Engineer: The target is a YwpF-like family protein from Bacillaceae: MKTFRLVALTILNDDELQVSKQGISLLDGLIINKEDGENRWLLDILIVPDYLHLFNELHKQSQTKSIPIQTVISKKDNDPATMSVKVKKITTMGDSVSVLMDGVLINRRTKRAEILLTDLLQRGLHGEQLLQEFKQQLNNNSR

The starting minibinder is: MPSPEAKAEAQKILDRVAKNGKGIEKALAFLKENFPKLYAVLKKQRRRYAKRGISPESQKVQGDVMLELVKDL

In silico complex, binder last:
């Protein structure tokens, strides 16, 4: 397993038609790649108590569904990575709050391809027709 | 590669850290000998929390993180 500094965190709203972002100012952050072949990560963040209400709500939400986030790892200028997380535990420590989250790294291209393939199969496409339509729509980025 | 007995002992030591905020030095020593990758994580965590003051709560958090990682061994 490998450990990295988590330098930025953004909570993504999952409203289907609107994308909104909430940046989280971190006092400190550690992100751990479990290297388990399943893109599983563990996030240990330290935040000011002002975020406590937000993360309590995300913790409740985590009981039923995961939360999309963007992370910036190691250096602030690195490209963001998207993860799907659940809040595991929130610990108050006087002037700061620790938040522990489980995450899975999201490959947006692979996920988009899976959704497209599922849709084409549900529409009754198969064989060569399925392959050609899949290639066409994936390249056109229509989904 | 890690024995079931070493994993069980690590979980026992780390459970005490997570529940009581105690025994993190014993955890470091045991992980250094038996789980060097987990030792490296706990050492890094401990340095980060030491900069902000050591408390029972911060040691419990370190235990919680390590228990989550041990599950995957």
């Amino acid at each position: 397993m490998k450990t990295f500094r988590l330098v930025a965190l953004t909570i993504l709203n999952d409203d289907e038609l609107q994308v909104s972002k909430q940046g989280i100012s971190l006092l400190d952050g550690l992100i751990i790649n479990k290297e388990d072949g399943e893109n599983r990560w563990l996030l240990d963040i330290l935040i000011v108590p002002d975020y406590l209400h937000l993360f309590n709500e995300l913790h409740k939400q985590s009981q039923t569904k995961s939360i999309p986030i963007q992370t910036v790892i190691s250096k602030k200028d690195n490209d963001p990575a998207t993860m799907s997380v659940k809040v595991k535990k929130i610990t108050t420590m006087g002037d700061s709050v620790s938040v522990l989250m489980d995450g899975v790294l999201i490959n947006r291209r692979t996920k988009r391809a899976e959704i497209l393939l599922t849709d084409l199969l549900q529409r009754g496409l198969h064989g060569e027709q399925l392959l050609q339509e899949f290639k066409q729509q994936l390249n056109n980025n229509s989904r | 590669m890690p024995s079931p007995e070493a994993k069980a002992e690590a979980q026992k030591i780390l459970d005490r850290v997570a529940k009581n905020g105690k025994g993190i030095e014993k955890a470091l020593a045991f992980l250094k000998e038996n789980f060097p990758k987990l030792y490296a994580v706990l050492k890094k965590q401990r340095r980060r929390y030491a900069k902000r003051g050591i408390s029972p709560e911060s040691q419990k958090v370190q235990g919680d993180v390590m228990l989550e990682l041990v599950k995957d061994l």

Analyst: Every structure and binding outcome here is a computed prediction, presumably a reasonable guess, and none is measured.

Engineer: Round 1 is S58T+E68Q+L69E. Binder S58 grazes target M93, E68 touches target L42 and pairs with K88, and L69 nestles among target M1, I32, K34 and L42. Would the variant bind better or worse than the start, our incumbent?

Analyst: Far worse, by prediction, with no reliable placement on the target. Putting a charge into the largely nonpolar patch around binder position 69 is a likely cause.

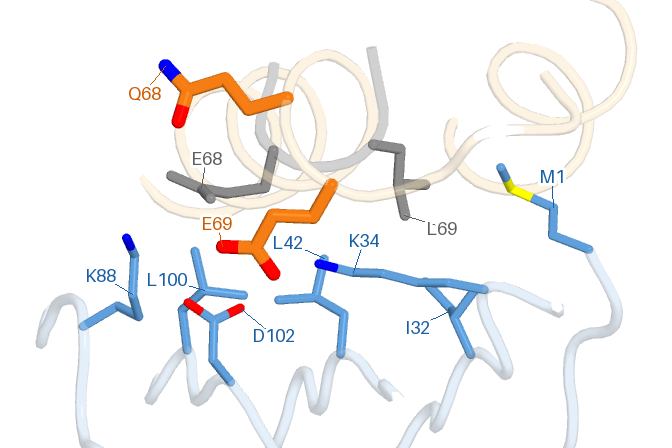
L69E and E68Q, overlaid on the earlier pose near target I32, L42 and K88, with old side chains gray, new ones orange and target residues blue. Throughout, dashed lines are the polar contacts of just the one model drawn; the discussion ignores those that don't recur across predictions.

Engineer: Suppose we swap in Q45R+R48E+Y49W+E57Y. Binder Q45 and Y49 hydrogen-bond to target D44, R48 pairs with target D28, and E57 touches target M93. An upgrade?

Analyst: No, a large predicted downgrade. R45 gains a salt bridge to target D44, but W49 loses its hydrogen bond, and E48 and Y57 find no lasting partner. Target D28 probably repels the new glutamate.

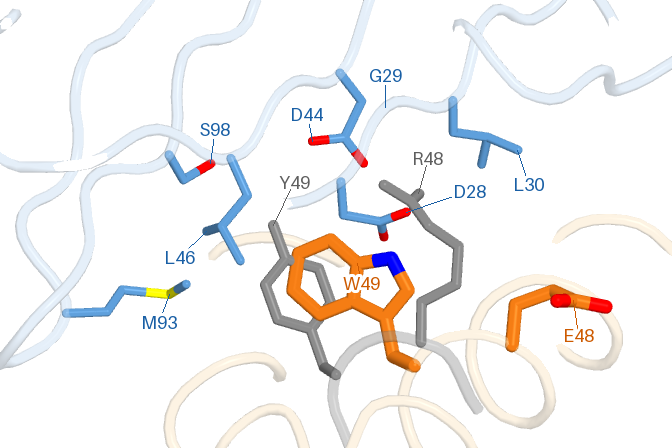
Y49W and R48E near target D28, D44 and M93.

Engineer: What about K37F+E68I+D72A? Binder K37 skims target M1, while E68 and D72 form salt bridges with target K88 and K34. Tighter or looser?

Analyst: Looser, as modelled. F37 rests on target M1 and K2, and I68 on L42 and K88, but both salt bridges vanish. The added nonpolar contact apparently cannot compensate.

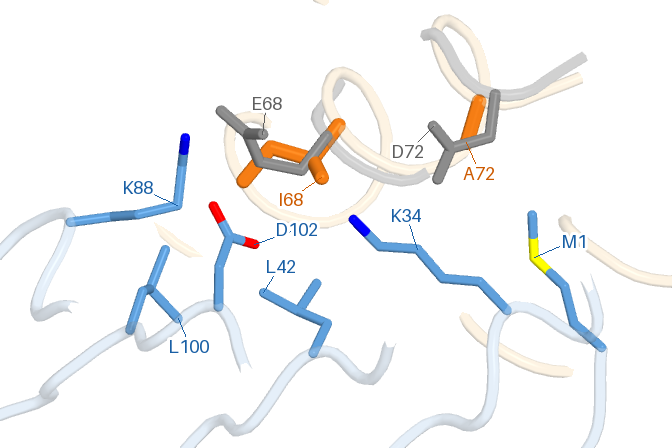
E68I and D72A near target K34, L42 and K88.

Engineer: Round 4 is K44V+Q45H+R52E. Binder K44 hydrogen-bonds to target T3, Q45 to target D44, and R52 to the backbone of target L27. Better or worse?

Analyst: Predicted worse. H45 keeps its hydrogen bond, but V44 and E52 hardly reach the target. Valine is short, and glutamate cannot donate arginine's hydrogen bond, which may explain the loss.

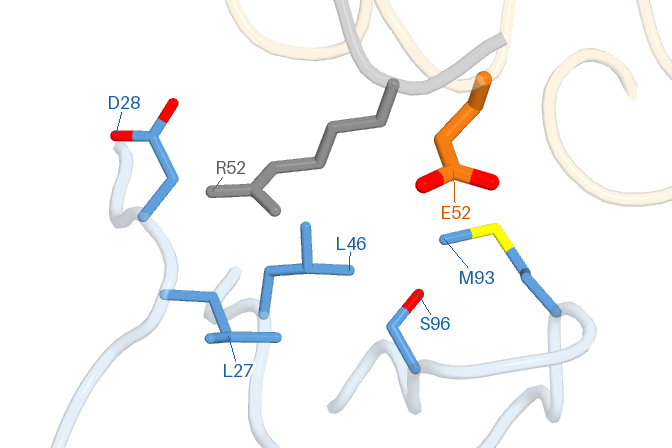
R52E near target L27, D28 and L46.

Engineer: Is K44G+R48H+E57K+L69M an upgrade? The old residues touch target T3, D28, M93 and the I32 patch, respectively.

Analyst: No, a steep computed downgrade. H48 hydrogen-bonds to target D28 and K57 to the T92 backbone, but G44 loses contact and M69 holds only target M1 and I32. Thinner packing at both sites may matter, and glycine can destabilize a helix.

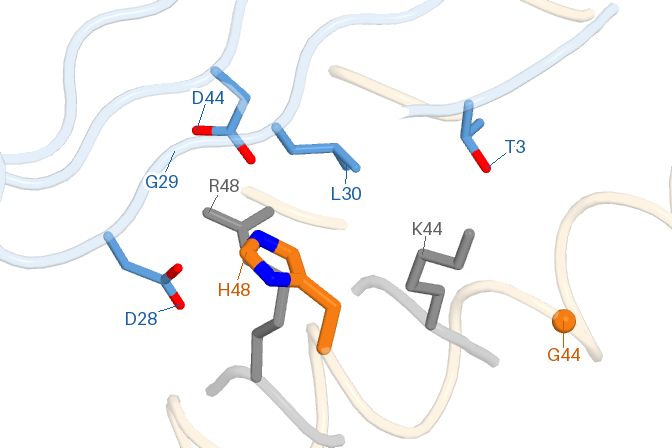
R48H and K44G near target T3, D28 and L30.

Engineer: Next is R48N+D64E+K71H. Binder R48 pairs with target D28 and D64 with target K89, while K71 sits near the like-charged target K88. Tighter or looser?

Analyst: Looser is the prediction. E64 keeps its salt bridge and H71 avoids the repulsion, but N48 touches only target D28. Losing the reach to target L30 may contribute.

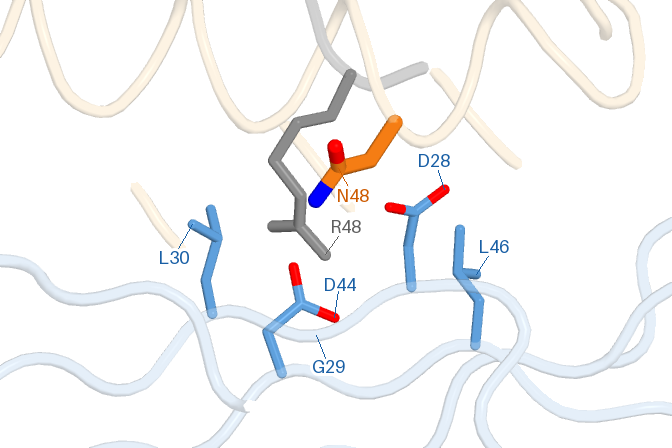
R48N near target D28, G29 and L30.

Engineer: Would R52V+E57R+V65M+L69F bind better or worse? Binder R52 lies on target L27 and L46, E57 on M93, V65 on L42 and D44, and L69 in the I32 patch.

Analyst: Much worse in the prediction, and the binder shifts. V52 keeps only target L27, R57 disengages, M65 moves to target M93, and F69 lies across target L30, I32, L42 and D44. The bulkier pair on binder helix 4 may not fit the original seat.

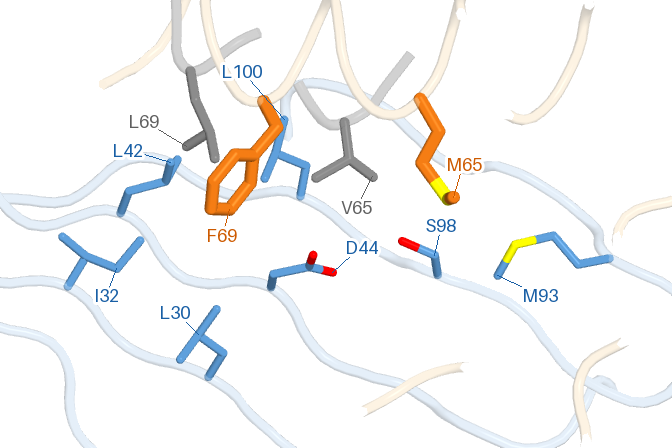
L69F and V65M near target I32, L42 and M93, with the old binder overlaid on the new pose.

Engineer: Suppose we take R48M+E68F+L69N+D72S. Binder R48, E68 and D72 pair with target D28, K88 and K34, and L69 fills its patch. An upgrade?

Analyst: No, a large predicted downgrade. M48 still covers target D28 and L30, but all three salt bridges go, and N69 touches only target M1. The weakened grip at the end of helix 4 seems the likeliest cause.

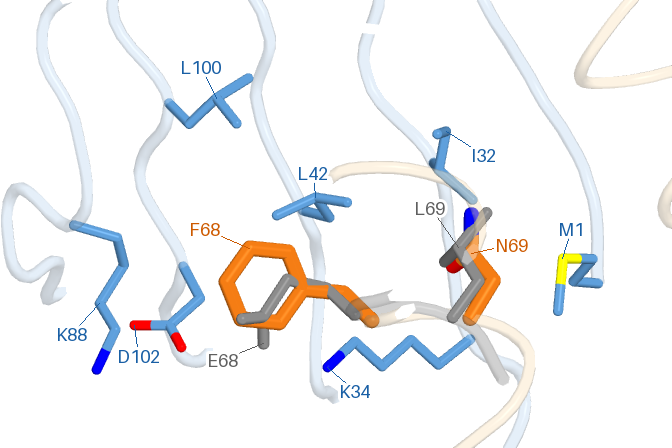
E68F and L69N near target M1, I32 and L42.

Engineer: Round 9 is L14V+K37E+K44L. Binder L14 has no lasting target contact, K37 brushes target M1, and K44 touches target T3 and L30. Tighter or looser?

Analyst: Modelled as looser. V14 stays clear, and E37 hydrogen-bonds to the target M1 backbone but sits near target E35. L44 keeps only packing against target T3. The salt bridges from binder D64 and E68 also disappear, so the cost may be spread out.

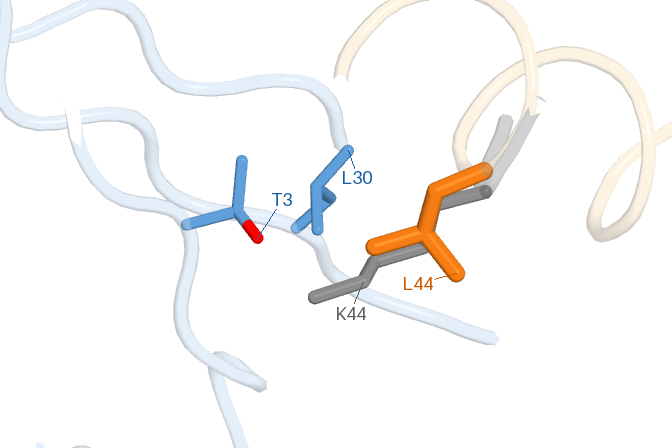
K44L near target T3 and L30.

Engineer: Consider R52M+V61I+V65I+L69S. Binder R52 bonds to target L27, V61 rests on target T91 and S98, and V65 and L69 share target L42. Better or worse?

Analyst: Predicted far worse, without a dependable bound arrangement. Small, polar serine probably leaves leucine's patch unfilled, though the four substitutions cannot be separated.

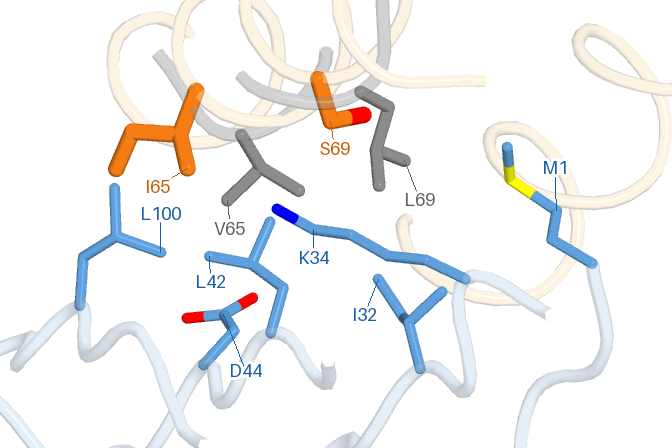
L69S and V65I near target I32, L42 and D44, overlaid on the earlier pose.

Engineer: Would K44Q+Y49W+V61A be an upgrade? Binder K44 and Y49 hydrogen-bond to target T3 and D44, and V61 covers target T91 and S98.

Analyst: No, a computed downgrade. Q44 and W49 touch those partners without hydrogen bonds, and A61 reaches only target T91. Tyrosine's hydroxyl plausibly suits the target aspartate better than tryptophan's bulk does.

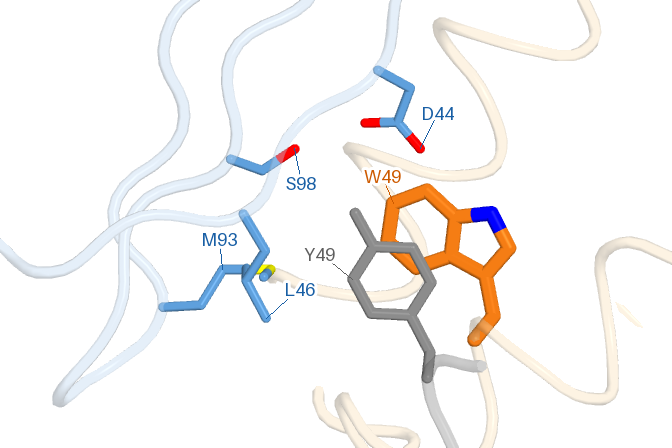
Y49W near target D44, L46 and M93.

Engineer: And R48H+V65A+L69V? Binder R48 lies over target D28 and L30, while V65 and L69 flank target L42. Tighter or looser?

Analyst: Predicted much looser, and the placement is uncertain. Shrinking two neighboring nonpolar residues likely leaves a gap against the target's strands.

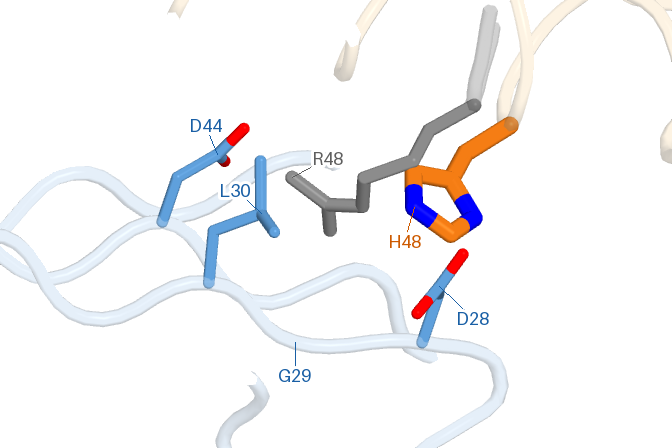
R48H near target D28, G29 and L30.

Engineer: Round 13 is S58A+V65S+E68D. Binder S58 grazes target M93, V65 touches target L42 and D44, and E68 reaches target L42 and K88. Better or worse?

Analyst: Far worse as computed, with no trustworthy pose. Serine gives up nonpolar surface and aspartate shortens the acid's reach, so both may uncover target L42.

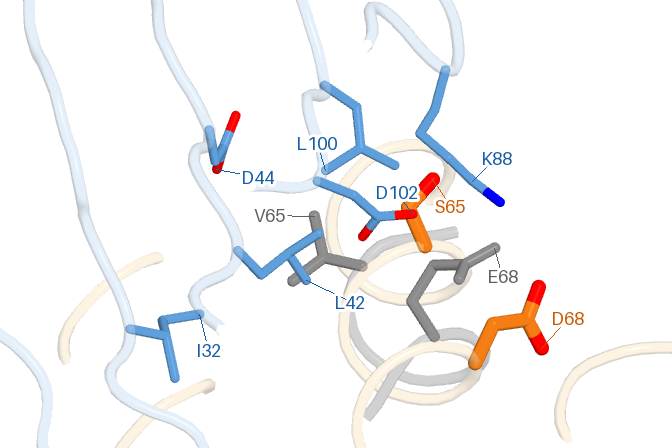
V65S and E68D near target L42, D44 and K88, overlaid on the earlier pose.

Engineer: Suppose we swap in K44R+Q45M+I54L. Binder K44 and Q45 hydrogen-bond to target T3 and D44, and I54 makes no stable contact. An upgrade?

Analyst: Yes, a predicted upgrade, and it becomes the incumbent. R44 hydrogen-bonds to both the side chain and backbone of target T3, and lies against F4 and L30. M45 settles on target L30, while L54 stays clear. Arginine's reach and extra donors may help, though no substitution is isolated.

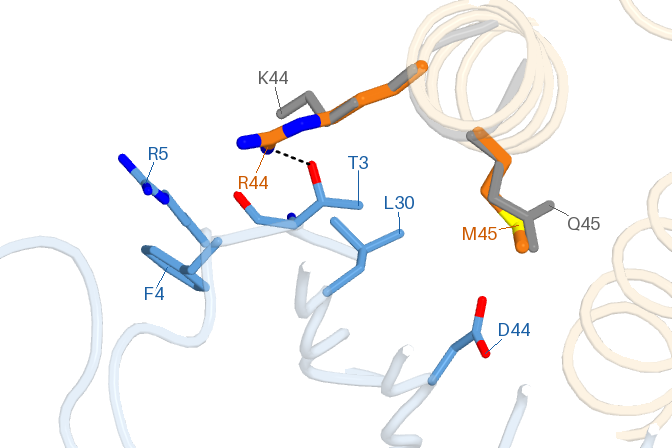
K44R and Q45M near target T3, F4 and L30.

Engineer: On that design, take R48M+S55L+D64N+V65I. Binder R48 now pairs with target D28 and D44, S55 is uninvolved, D64 pairs with target K89, and V65 touches target L42 and D44. Tighter or looser?

Analyst: Tighter, by prediction, so all four carry forward. M48 covers target D28, G29 and L30, N64 touches K89, I65 meets D44 and L100, and L55 stays free. Binder K51 takes over the pairing with target D28 and L54 reaches target L46, although R44 loses its hydrogen bonds. Better packing may outweigh the lost polar contacts. R48M and V65I each appeared in a losing round, but alongside changes to L69.

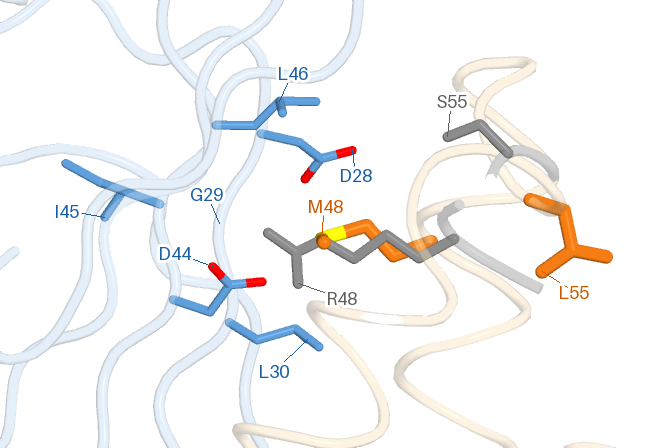
R48M and S55L near target D28, L30 and L46.

Engineer: Would E33A+K37E+M45A bind better or worse than this incumbent? Binder E33 has no lasting target contact, K37 skims target M1, and M45 rests on target L30.

Analyst: Better, as modelled, making it the new incumbent. A33 stays away, while E37 and A45 only brush target M1 and L30. Binder E57 and V61 pick up target M93, but other contacts fade, so the contacts don't clearly explain the gain.

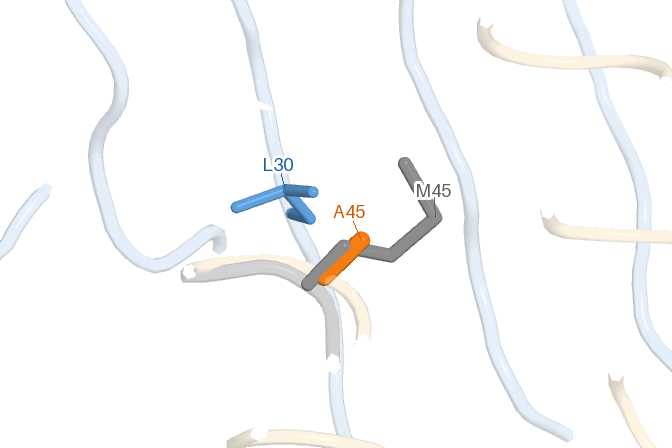
M45A near target L30.

Engineer: Is F35I+M48R+N64E+I65V an upgrade? Binder F35 is off the interface, M48 covers target D28 to L30, N64 grazes target K89, and I65 touches target D44.

Analyst: No, a large predicted downgrade, with a shifted pose. R48 pairs with target D28 but crowds the positive target R5. E64 touches target K89, V65 makes only faint contact, and I35 none. Charge repulsion and looser packing could both contribute.

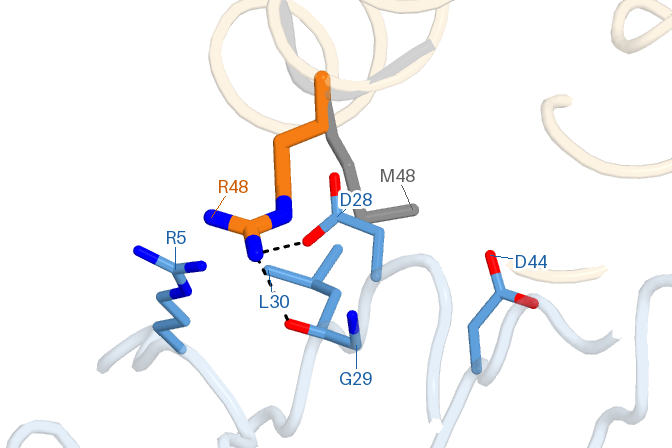
M48R near target R5, D28 and L30.

Engineer: What about R44Q+M48R+V61Y? Binder R44 lies on target T3 and L30, M48 on D28 to L30, and V61 on T91, M93 and S98. Tighter or looser?

Analyst: Far looser in the prediction. Y61 hydrogen-bonds to target D44 and the V99 and L100 backbone, and R48 pairs with target D28 and D44. However, Q44 hardly touches, and binder K51 loses target D28. Those losses may matter, but the many new contacts make the drop hard to explain.

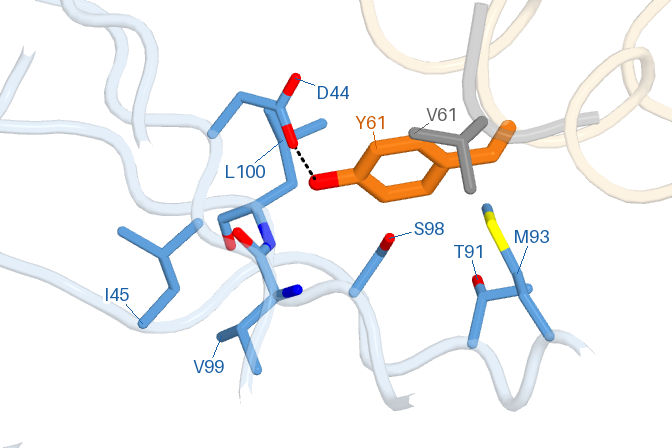
V61Y near target D44, S98, V99 and L100.

Engineer: Round 19 is E57M+E68L+L69P+D72E. Binder E57 touches target M93, E68 touches target L42, L69 fills its patch, and D72 pairs with target K34 and R40. Better or worse?

Analyst: Predicted far worse, and the binder moves. M57, L68 and P69 all disengage, while E72 just grazes target K34. Proline probably distorts helix 4 as well as removing the leucine.

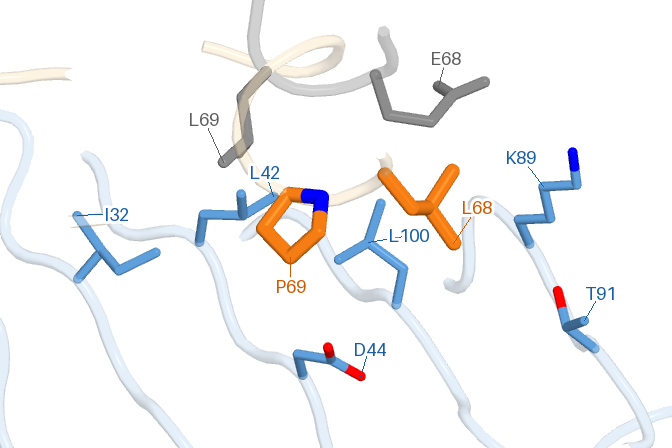
L69P and E68L near target I32, L42 and L100, with the old binder overlaid on the new pose.

Engineer: Which design is best overall?

Analyst: The one from round 16, carrying E33A+K37E+K44R+Q45A+R48M+I54L+S55L+D64N+V65I. It is predicted to bind far better than the start, with a confidently modelled interface. Its sequence is: MPSPEAKAEAQKILDRVAKNGKGIEKALAFLKANFPELYAVLKRARRMYAKRGLLPESQKVQGNIMLELVKDL

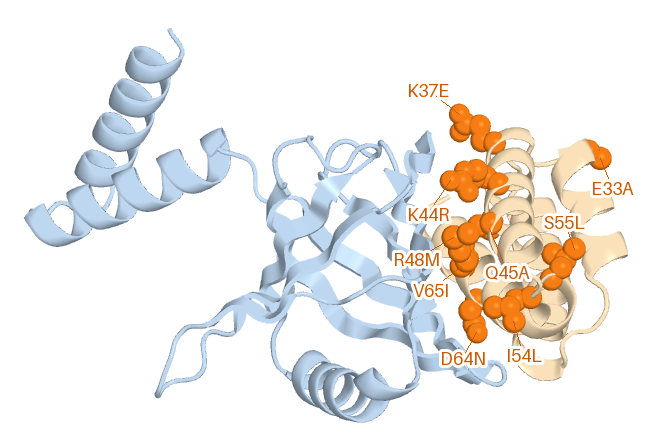
The final complex, with the target pale blue, the binder pale orange and side chains that differ from the start as orange spheres.

Engineer: So what does this target want from a binder?

Analyst: The predictions favor helices 3 and 4 lying across its strands, though substitutions always came in groups, so individual preferences are inferred.

On binder helix 4, they favor leucine at 69 against target M1, I32, K34 and L42, since every variant replacing it fares far worse. They also favor compact valine at 61, isoleucine at 65, glutamate at 68 beside target L42, and aspartate at 72 for target K34 and R40.

On binder helix 3, they favor arginine at 44 reaching target T3 and L30, and methionine at 48 over target D28 to L30, with K51 supplying the charge for D28. Tyrosine at 49 and arginine at 52 donate hydrogen bonds to target D44 and the L27 backbone.

They disfavor small or polar residues at 65, proline in helix 4, shorter side chains at 44 and acids at 48 or 52. Extra salt bridges and hydrogen bonds do not by themselves improve predicted binding.